Student: The target is a DUF2087 domain-containing protein from Bacillota: MSTTELYFEIEKFQDSEGRLTLFPAKRRNKIISLFYLATKFEADVIYTEKQINEIIEANHTFQDKWLLRRELINLGLLCRLTDGSEYWLSKEPPLIENLLL

The starting binder is an antibody Fv: VH: QVQLVQSGGEVKKPGASVKVSCKASGYTSTSLLMSWVRQAPGQGLEWMGWINLVVGYTNYEQKFQGRVTMTTDTSTGTAYMELRSLTSDDTAVYYCARGRYDDDNPYLDDIMDVWGQGTTVTVSS VL: DIQLTQSPDSLAVSLGERATINCKSSQSYEDSPSLGKLLAWYQQKPGQPPKLLIYWLSTRASGVPDRFSGSGSGTDFTLTISSLQAEDVAVYYCQQALEIPETFGGGTKVDIK

Backbone model:
């Protein structure tokens, strides 16, 4: 299944601008949504927490950047220093097909 | 019904290392995170860290940073926790734990609903 | 880091009476609609691993009797055993997973008076 086909599955959780309007409860939709959200960050960029929060805030409508940031980190899509001073996209993220089996 | 089965207890000398294994048995959906928690005799629970079982990404409590390594072998479904440079303060029961995944519950990844039986590590001279 | 302070360290309660255990966190995620509820309670009997009792602040885990309930908000959380039974003699721990490092409270030992 292509990435395009996967992102189509979560369109029901998005507004017309592609922002998440809720965080899906079911694991498949949750994982696809997190991978989609990860596409909003640039590889090889070091972000502050404020910058991460601003990007997440711009890409959802339910006022829970803390949840989305935590889920991105726990899934291994986003990395940070222990003290939270630097964030970056994982250089070796999980393959989405391995998580959806 | 999922169970986490840990390796047997060990007696170690100060300065040695210990590597505890934790293998899932049974079929079920479980969280992507495996947590390691220890408990010294007569003491409370102490979180050591977790590993993402798919990617191998780890987060350790600062006091263990540099002494602990958590790994996973996806081919066998086994997680490992290695603690190095042991002292008598490391005498404890070591547990692995993880949550059961629930399609209606998006936060179960951090809930420790399934616990291993514990591995007693005794560090004595 | 989030510190969890449990009180009391121990308590003795007569059979059939109410036991109340408190857990106070050093920080709150009240602004998060989801994370403000990410607190769990565990029961541990001697020689056994901990057992999940309550997650998401107030949701009982499967098989946990109705006499166990969790409540709280902000930084102040409570586990209540409405009618203490003999099998409830154990140590109880609160746990937060709001941020890394995840932390446990220091434990509360419950005995029969």
């Amino acid at each position: 299944m292509s990435t395009t086909e996967l992102y189509f599955e979560i369109e029901k959780f998005q507004d017309s601008e592609g922002r998440l309007t809720l965080f899906p409860a079911k694991r498949r939709n949750k994982i696809i949504s997190l991978f989609y959200l990860a596409t909003k960050f640039e590889a090889d960029v070091i972000y502050t927490e404020k910058q991460i929060n601003e990007i997440i805030e711009a890409n959802h409508t339910f006022q829970d950047k803390w949840l989305l940031r935590r889920e991105l980190i726990n899934l291994g899509l986003l990395c940070r220093l222990t003290d939270g001073s630097e964030y970056w996209l994982s250089k070796e993220p999980p393959l989405i097909e391995n998580l959806l089996l | 019904q999922v169970q986490l089965v840990q390796s047997g207890g060990e007696v170690k000398k100060p300065g040695a290392s210990v590597k505890v294994s934790c293998k899932a048995s049974g079929y079920t959906s479980t969280s992507l995170l495996m947590s390691w928690v220890r408990q010294a005799p007569g003491q409370g629970l102490e979180w050591m860290g977790w590993i993402n079982l798919v990617v191998g990404y780890t987060n350790y409590e600062q006091k263990f940073q540099g002494r602990v390594t958590m790994t996973t072998d996806t081919s066998t479904g086994t997680a490992y926790m290695e603690l190095r440079s042991l002292t008598s303060d490391d005498t404890a029961v070591y547990y692995c734990a993880r949550g059961r995944y629930d399609d209606d519950n998006p936060y179960l990844d951090d809930i420790m609903d399934v616990w291993g039986q514990g591995t007693t590590v005794t560090v004595s001279s | 880091d989030i510190q969890l302070t449990q009180s009391p360290d121990s308590l003795a309660v007569s059979l059939g009476e109410r036991a109340t255990i408190n857990c106070k966190s050093s920080q709150s995620y009240e602004d998060s609609p989801s994370l403000g509820k990410l607190l769990a309670w565990y029961q541990q009997k001697p020689g056994q691993p901990p057992k999940l009792l309550i997650y998401w602040l107030s949701t009982r885990a499967s098989g946990v009797p109705d006499r166990f309930s969790g409540s709280g908000s902000g930084t102040d959380f409570t586990l209540t055993i409405s009618s203490l039974q003999a099998e409830d003699v154990a140590v109880y721990y609160c746990q937060q997973a709001l941020e890394i490092p995840e932390t446990f409270g220091g434990g509360t030992k419950v005995d029969i008076k």

Where do they meet?

Tutor: Every structure and effect here is a computed prediction, not a measurement. Numbering runs sequentially along each chain, without an antibody scheme. Binder residues are marked heavy or light, and the rest are the target's.

Light CDR-L1 covers target Asp64, Trp66 and Leu67. Heavy CDR-H3 reaches target Arg27, Lys30, Leu67 and Arg70, while CDR-H2 meets target Asn74, Pro94 and Leu99.

Student: Does heavy D103W with light S32Y, P33H and L38E favour binding or disfavour it?

Tutor: Disfavours it, by prediction, so the start remains the working design. Originally, heavy Asp103 rests against target Lys26, light Ser32 and Pro33 engage target Asp64, and light Leu38 grazes target Arg70. The variant cannot be placed reliably, so its contacts offer no explanation.

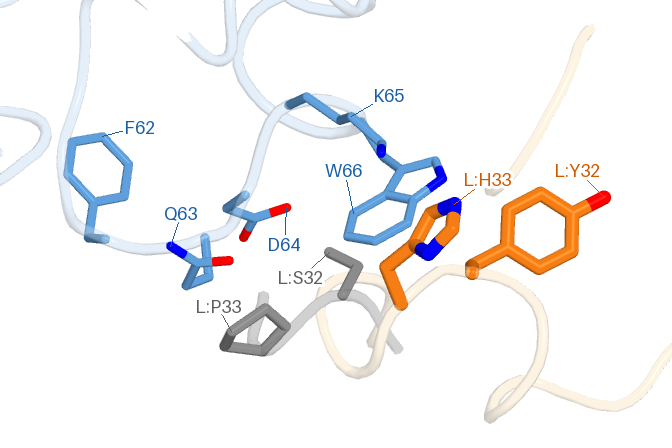
Light P33H and S32Y near target Asp64 and Trp66, with the variant laid onto the earlier pose, old side chains gray, new ones orange and target residues blue. Throughout, dashed lines are the polar contacts of just the one model drawn; some don't hold up in repeat predictions, and the text doesn't count them.

Student: Characterise the binding outcome of heavy D103M and N105D with light P33G and S34Y.

Tutor: Impaired binding is predicted, and the set is dropped. Light Ser34 normally hydrogen-bonds to target Asp64 through both backbone and side chain. Tyrosine may be too large for that arrangement, but the pose is again uncertain and no mutation is isolated.

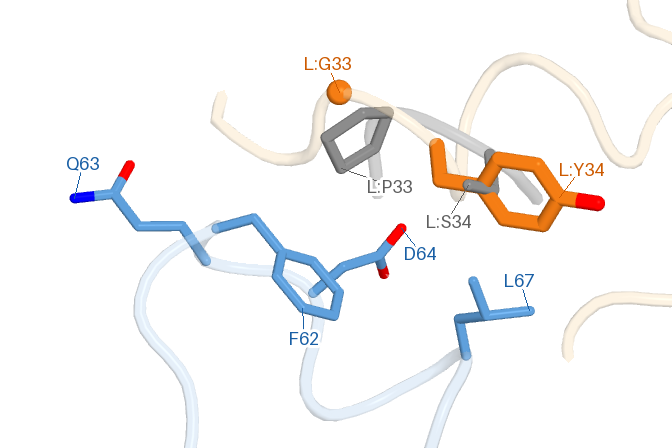
Light S34Y and P33G beside target Asp64 and Leu67.

Student: What would you expect light I100V to do to binding strength, if anything?

Tutor: Probably nothing, so isoleucine stays. This CDR-L3 residue only brushes target Arg80, leaving little packing for a smaller side chain to lose. The valine variant adds a backbone hydrogen bond there but loses some CDR-H3 contacts.

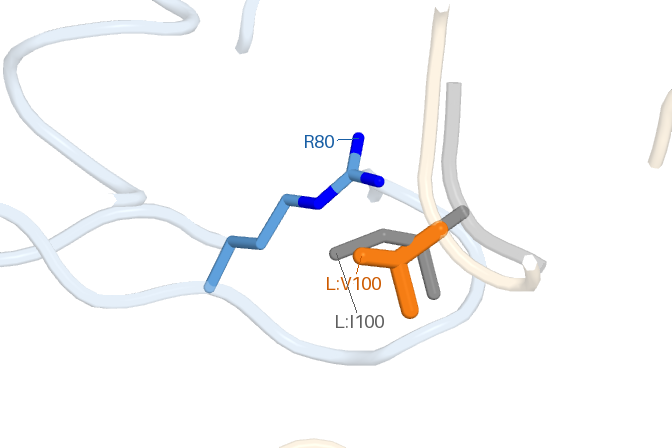
Light I100V beside target Arg80.

Student: Would light S34T bind any differently from the working design?

Tutor: No, essentially no differently in the prediction, and serine stays. Threonine preserves the hydrogen bonds to target Asp64 and the contact with Leu67, suggesting that either small hydroxyl side chain suits this carboxylate.

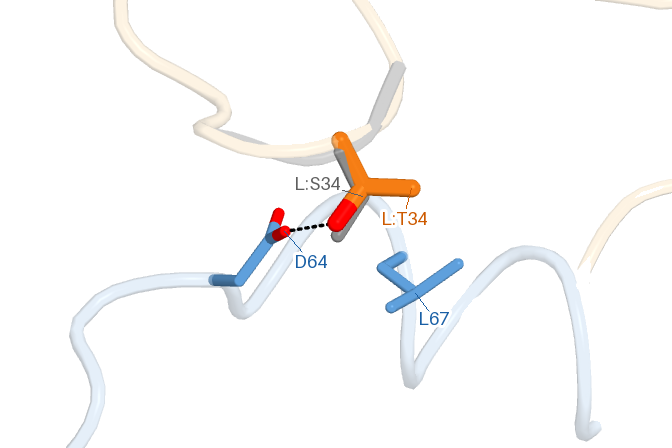
Light S34T with target Asp64 and Leu67.

Student: Is the binder improved by heavy Y107F?

Tutor: It appears so, as modelled, and this becomes the working design. Either ring at this CDR-H3 position lies against target Leu67. With the hydroxyl gone, neighbouring heavy Leu108 settles against target Lys30 and Ile31, although heavy Asp110 loses its salt bridge to target Arg70. Better nonpolar packing along the loop may outweigh the polar losses.

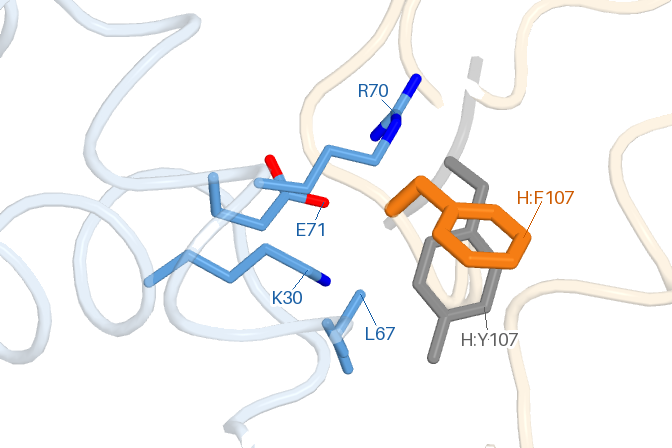
Heavy Y107F among target Lys30, Leu67, Arg70 and Glu71.

Student: Would the light L35F variant bind better or worse than the working design?

Tutor: Far better, by prediction, and it is carried forward. Light Leu35 in CDR-L1 touches target Trp66 and Leu67, yet phenylalanine finds no consistent partner. Instead the pose shifts: heavy Leu33 meets target Asn74, heavy Trp50 meets Ile73, and heavy Asn52 hydrogen-bonds to the Asn74 backbone. The benefit seems indirect, arising from a reseated heavy chain.

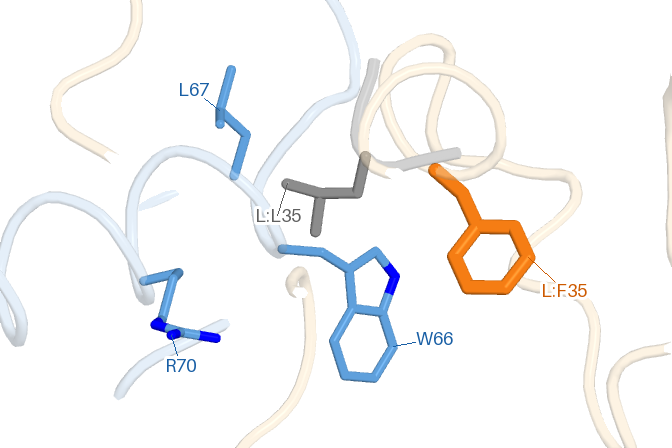
Light L35F with target Trp66, Leu67 and Arg70.

Student: Does light Y29D favour binding or disfavour it?

Tutor: Neither, the prediction suggests, so tyrosine stays. CDR-L1 gives up a ring contact with target Trp66, while light Glu99 gains a salt bridge to target Arg69, which may compensate.

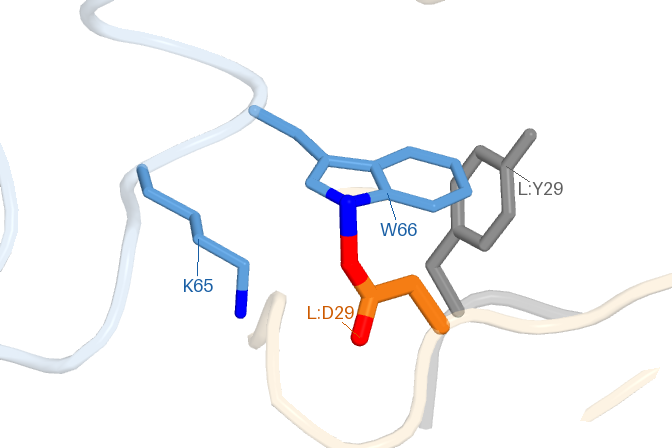
Light Y29D near target Lys65 and Trp66.

Student: Characterise the binding outcome of heavy Y57F.

Tutor: Greatly impaired binding is predicted, so it is dropped. Heavy Tyr57 in CDR-H2 lies against target Gly76, Cys79 and Ser90, and hydrogen-bonds to Ser90 and the Glu92 backbone. Phenylalanine retains only the Gly76 contact, and heavy Gln65 loses its hydrogen bond to target Thr82. The hydroxyl probably anchors this region.

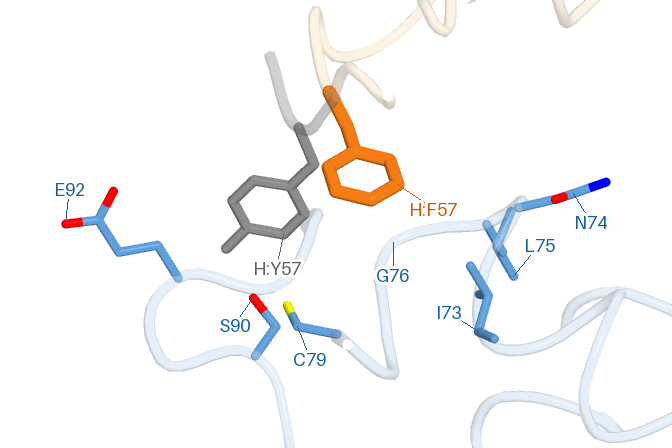
Heavy Y57F among target Gly76, Cys79, Ser90 and Glu92.

Student: What would you expect heavy N59F and D109L with light Y29I and L98D to do to binding?

Tutor: Probably weaken it greatly, so none is kept. Heavy Phe59 gains packing against target Ile73, Arg80 and Thr82, heavy Leu109 meets Glu71, and light Asp98 hydrogen-bonds to Trp66. However, light Ile29 is out of touch with Trp66, and heavy Tyr57 parts from Gly76 and Ser90. Added contacts need not help, and no single culprit emerges.

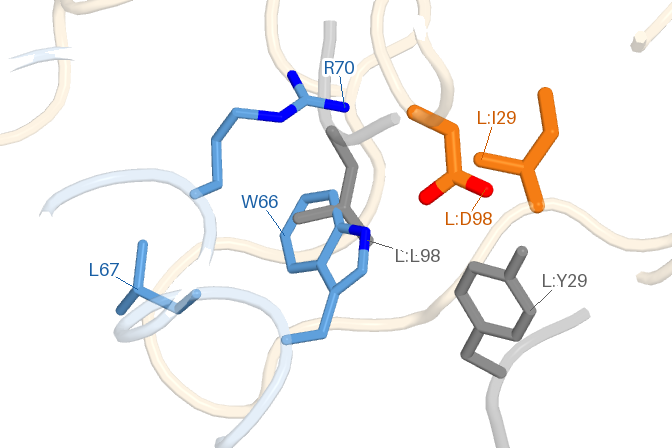
Light L98D and Y29I with target Trp66, Leu67 and Arg70.

Student: Would heavy N105S with light Y29F, L39F and L98G bind any differently?

Tutor: Yes, more strongly as computed, and all four enter the working design. Heavy Ser105 gains a backbone hydrogen bond to target Lys30. Light Phe29 keeps a ring against target Trp66, light Phe39 has no settled target partner, and light Gly98 gives up leucine's hold on Trp66 and Arg70. Elsewhere, heavy Leu108 meets target Ile31, and heavy Tyr57 exchanges Ser90 for the Arg80 backbone. The credit belongs to the set.

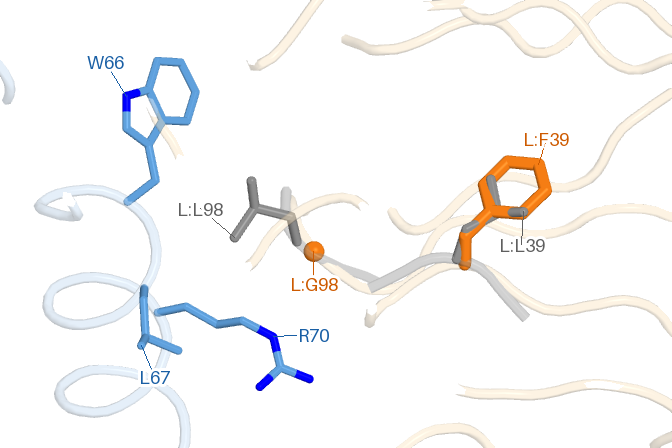
Light L98G and L39F with target Trp66, Leu67 and Arg70.

Student: Is the binder improved by light S32G?

Tutor: It appears not; predicted binding worsens, and serine stays. Light Ser32 hydrogen-bonds to target Asp64 and leans on Trp66, whereas glycine merely skims Gln63 and Asp64. Losing the hydroxyl, and perhaps loosening CDR-L1, could explain the cost.

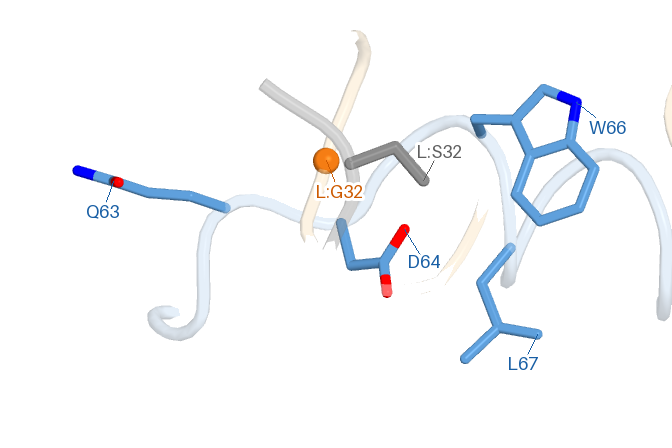
Light S32G beside target Gln63, Asp64 and Trp66.

Student: Would heavy L32I, F107H and L108F with light G98V bind better or worse?

Tutor: Worse than the working design, by prediction, so the set is dropped. Heavy Ile32 in CDR-H1 loses leucine's contact with target Leu75. Yet heavy His107 keeps target Leu67 and hydrogen-bonds to Glu71, heavy Phe108 spreads onto Arg27 and Leu34, and the light Val98 backbone bonds to Arg70. These mixed changes do not reveal which mutation hurts.

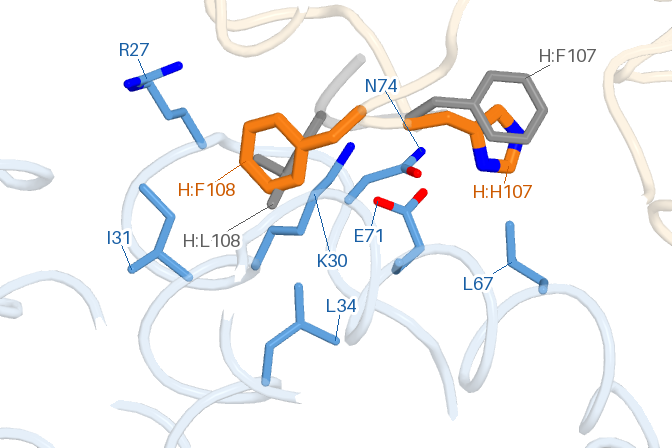
Heavy L108F and F107H among target Lys30, Ile31, Leu34, Leu67 and Glu71.

Student: Does light E99D favour binding or disfavour it?

Tutor: Neither, it seems from the prediction, and glutamate stays. Both acids sit at the fringe of target Trp66 and Arg69, so shortening this CDR-L3 side chain while keeping its charge probably disturbs little.

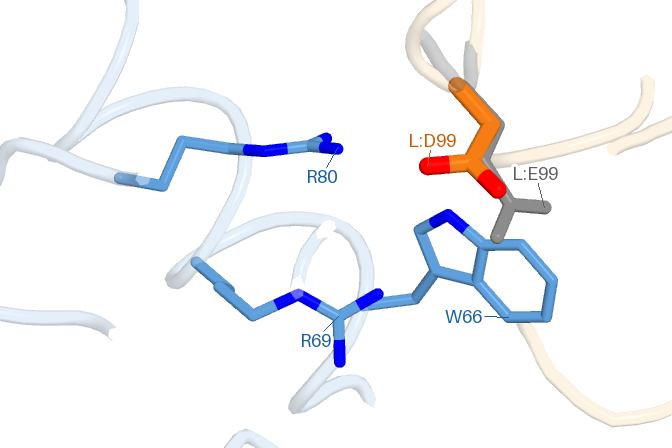
Light E99D near target Trp66, Arg69 and Arg80.

Student: Characterise the binding outcome of heavy F107N.

Tutor: Severely impaired binding is expected, so phenylalanine stays. The small, polar asparagine loses target Leu67, and heavy Leu108 comes away from Lys30 and Ile31. Heavy Asp110 regains its salt bridge to target Arg70 without rescuing the design. Together with the heavy Y107F trial, this suggests that a nonpolar ring supports the loop's packing.

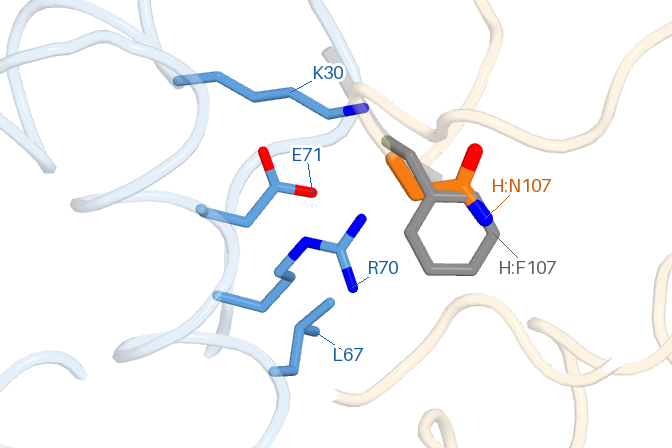
Heavy F107N among target Lys30, Leu67, Arg70 and Glu71.

Student: What would you expect heavy Y57F to do to binding in the present working design?

Tutor: Probably weaken it greatly, so tyrosine stays. The ring still meets target Cys79, but the hydrogen bond to the Arg80 backbone disappears. Heavy Gln65 also loses target Thr82, and light Ile100 loses Arg80. The hydroxyl seems important even with a different partner.

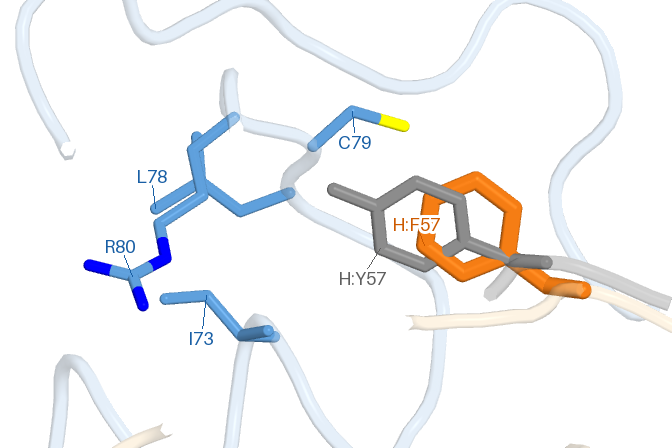
Heavy Y57F with target Ile73, Cys79 and Arg80.

Student: Would light I100V now bind any differently from the working design?

Tutor: Yes, more weakly as modelled, so it is dropped. Light Ile100 now rests against target Arg80, and valine trades that packing for a backbone hydrogen bond. In the earlier, neutral trial the contact is marginal, which may be why the extra carbon matters only here.

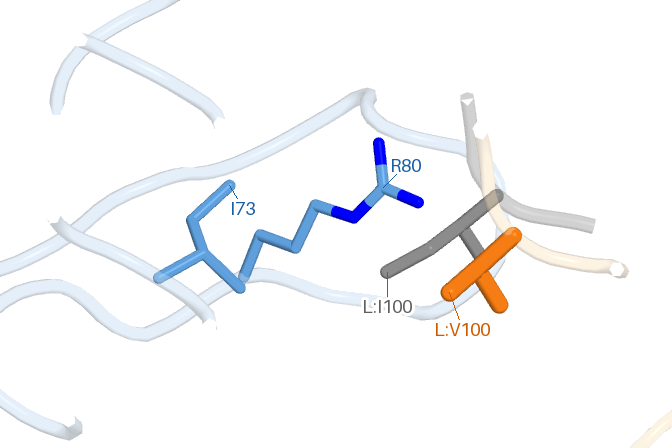
Light I100V with target Ile73 and Arg80.

Student: Is the binder improved by heavy Y57L?

Tutor: It appears not; computed binding worsens, and tyrosine stays. Leucine loses both target Cys79 and the bond to the Arg80 backbone, while heavy Trp50 slips off Ile73. This again fits a role for the hydroxyl, though the contacts do not explain why leucine costs less than phenylalanine.

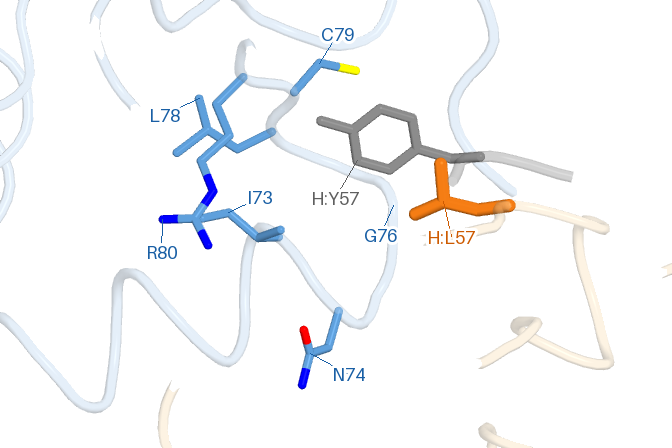
Heavy Y57L among target Ile73, Gly76, Cys79 and Arg80.

Student: Which design is best overall?

Tutor: The one carrying heavy N105S and Y107F with light Y29F, L35F, L39F and L98G. It is predicted to bind far better than the start, with a confidently modelled interface: VH: QVQLVQSGGEVKKPGASVKVSCKASGYTSTSLLMSWVRQAPGQGLEWMGWINLVVGYTNYEQKFQGRVTMTTDTSTGTAYMELRSLTSDDTAVYYCARGRYDDDSPFLDDIMDVWGQGTTVTVSS VL: DIQLTQSPDSLAVSLGERATINCKSSQSFEDSPSFGKLFAWYQQKPGQPPKLLIYWLSTRASGVPDRFSGSGSGTDFTLTISSLQAEDVAVYYCQQAGEIPETFGGGTKVDIK

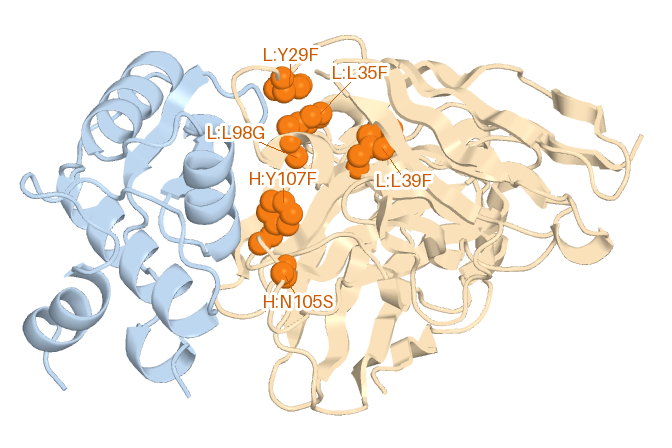
The whole final complex, with the target pale blue, the binder pale orange and side chains that differ from the start as orange spheres.

Student: What does this target want from a binder?

Tutor: The predictions favour two different aromatic anchors. At heavy 57 they favour tyrosine, with its ring against target Cys79 and a hydrogen bond to the Arg80 backbone. At heavy 107 they favour phenylalanine against target Leu67, with heavy Leu108 alongside covering Lys30, Ile31 and Leu75.

Around target Asp64, they favour small hydroxyl side chains: serine at light 32, and serine or threonine at light 34. Isoleucine at light 100 suits target Arg80. Light Phe35 appears to help indirectly, through a pose that seats heavy Leu33, Trp50 and Asn52 at target Ile73 and Asn74. Light 29 and 99 each tolerate aspartate where tried.

The predictions argue against removing the hydroxyl at heavy 57, putting a small polar residue at heavy 107, or trimming light 32 or 100 in this design. Bulky residues at light 32 and 34 also look unfavourable, though that evidence comes only from combined mutations.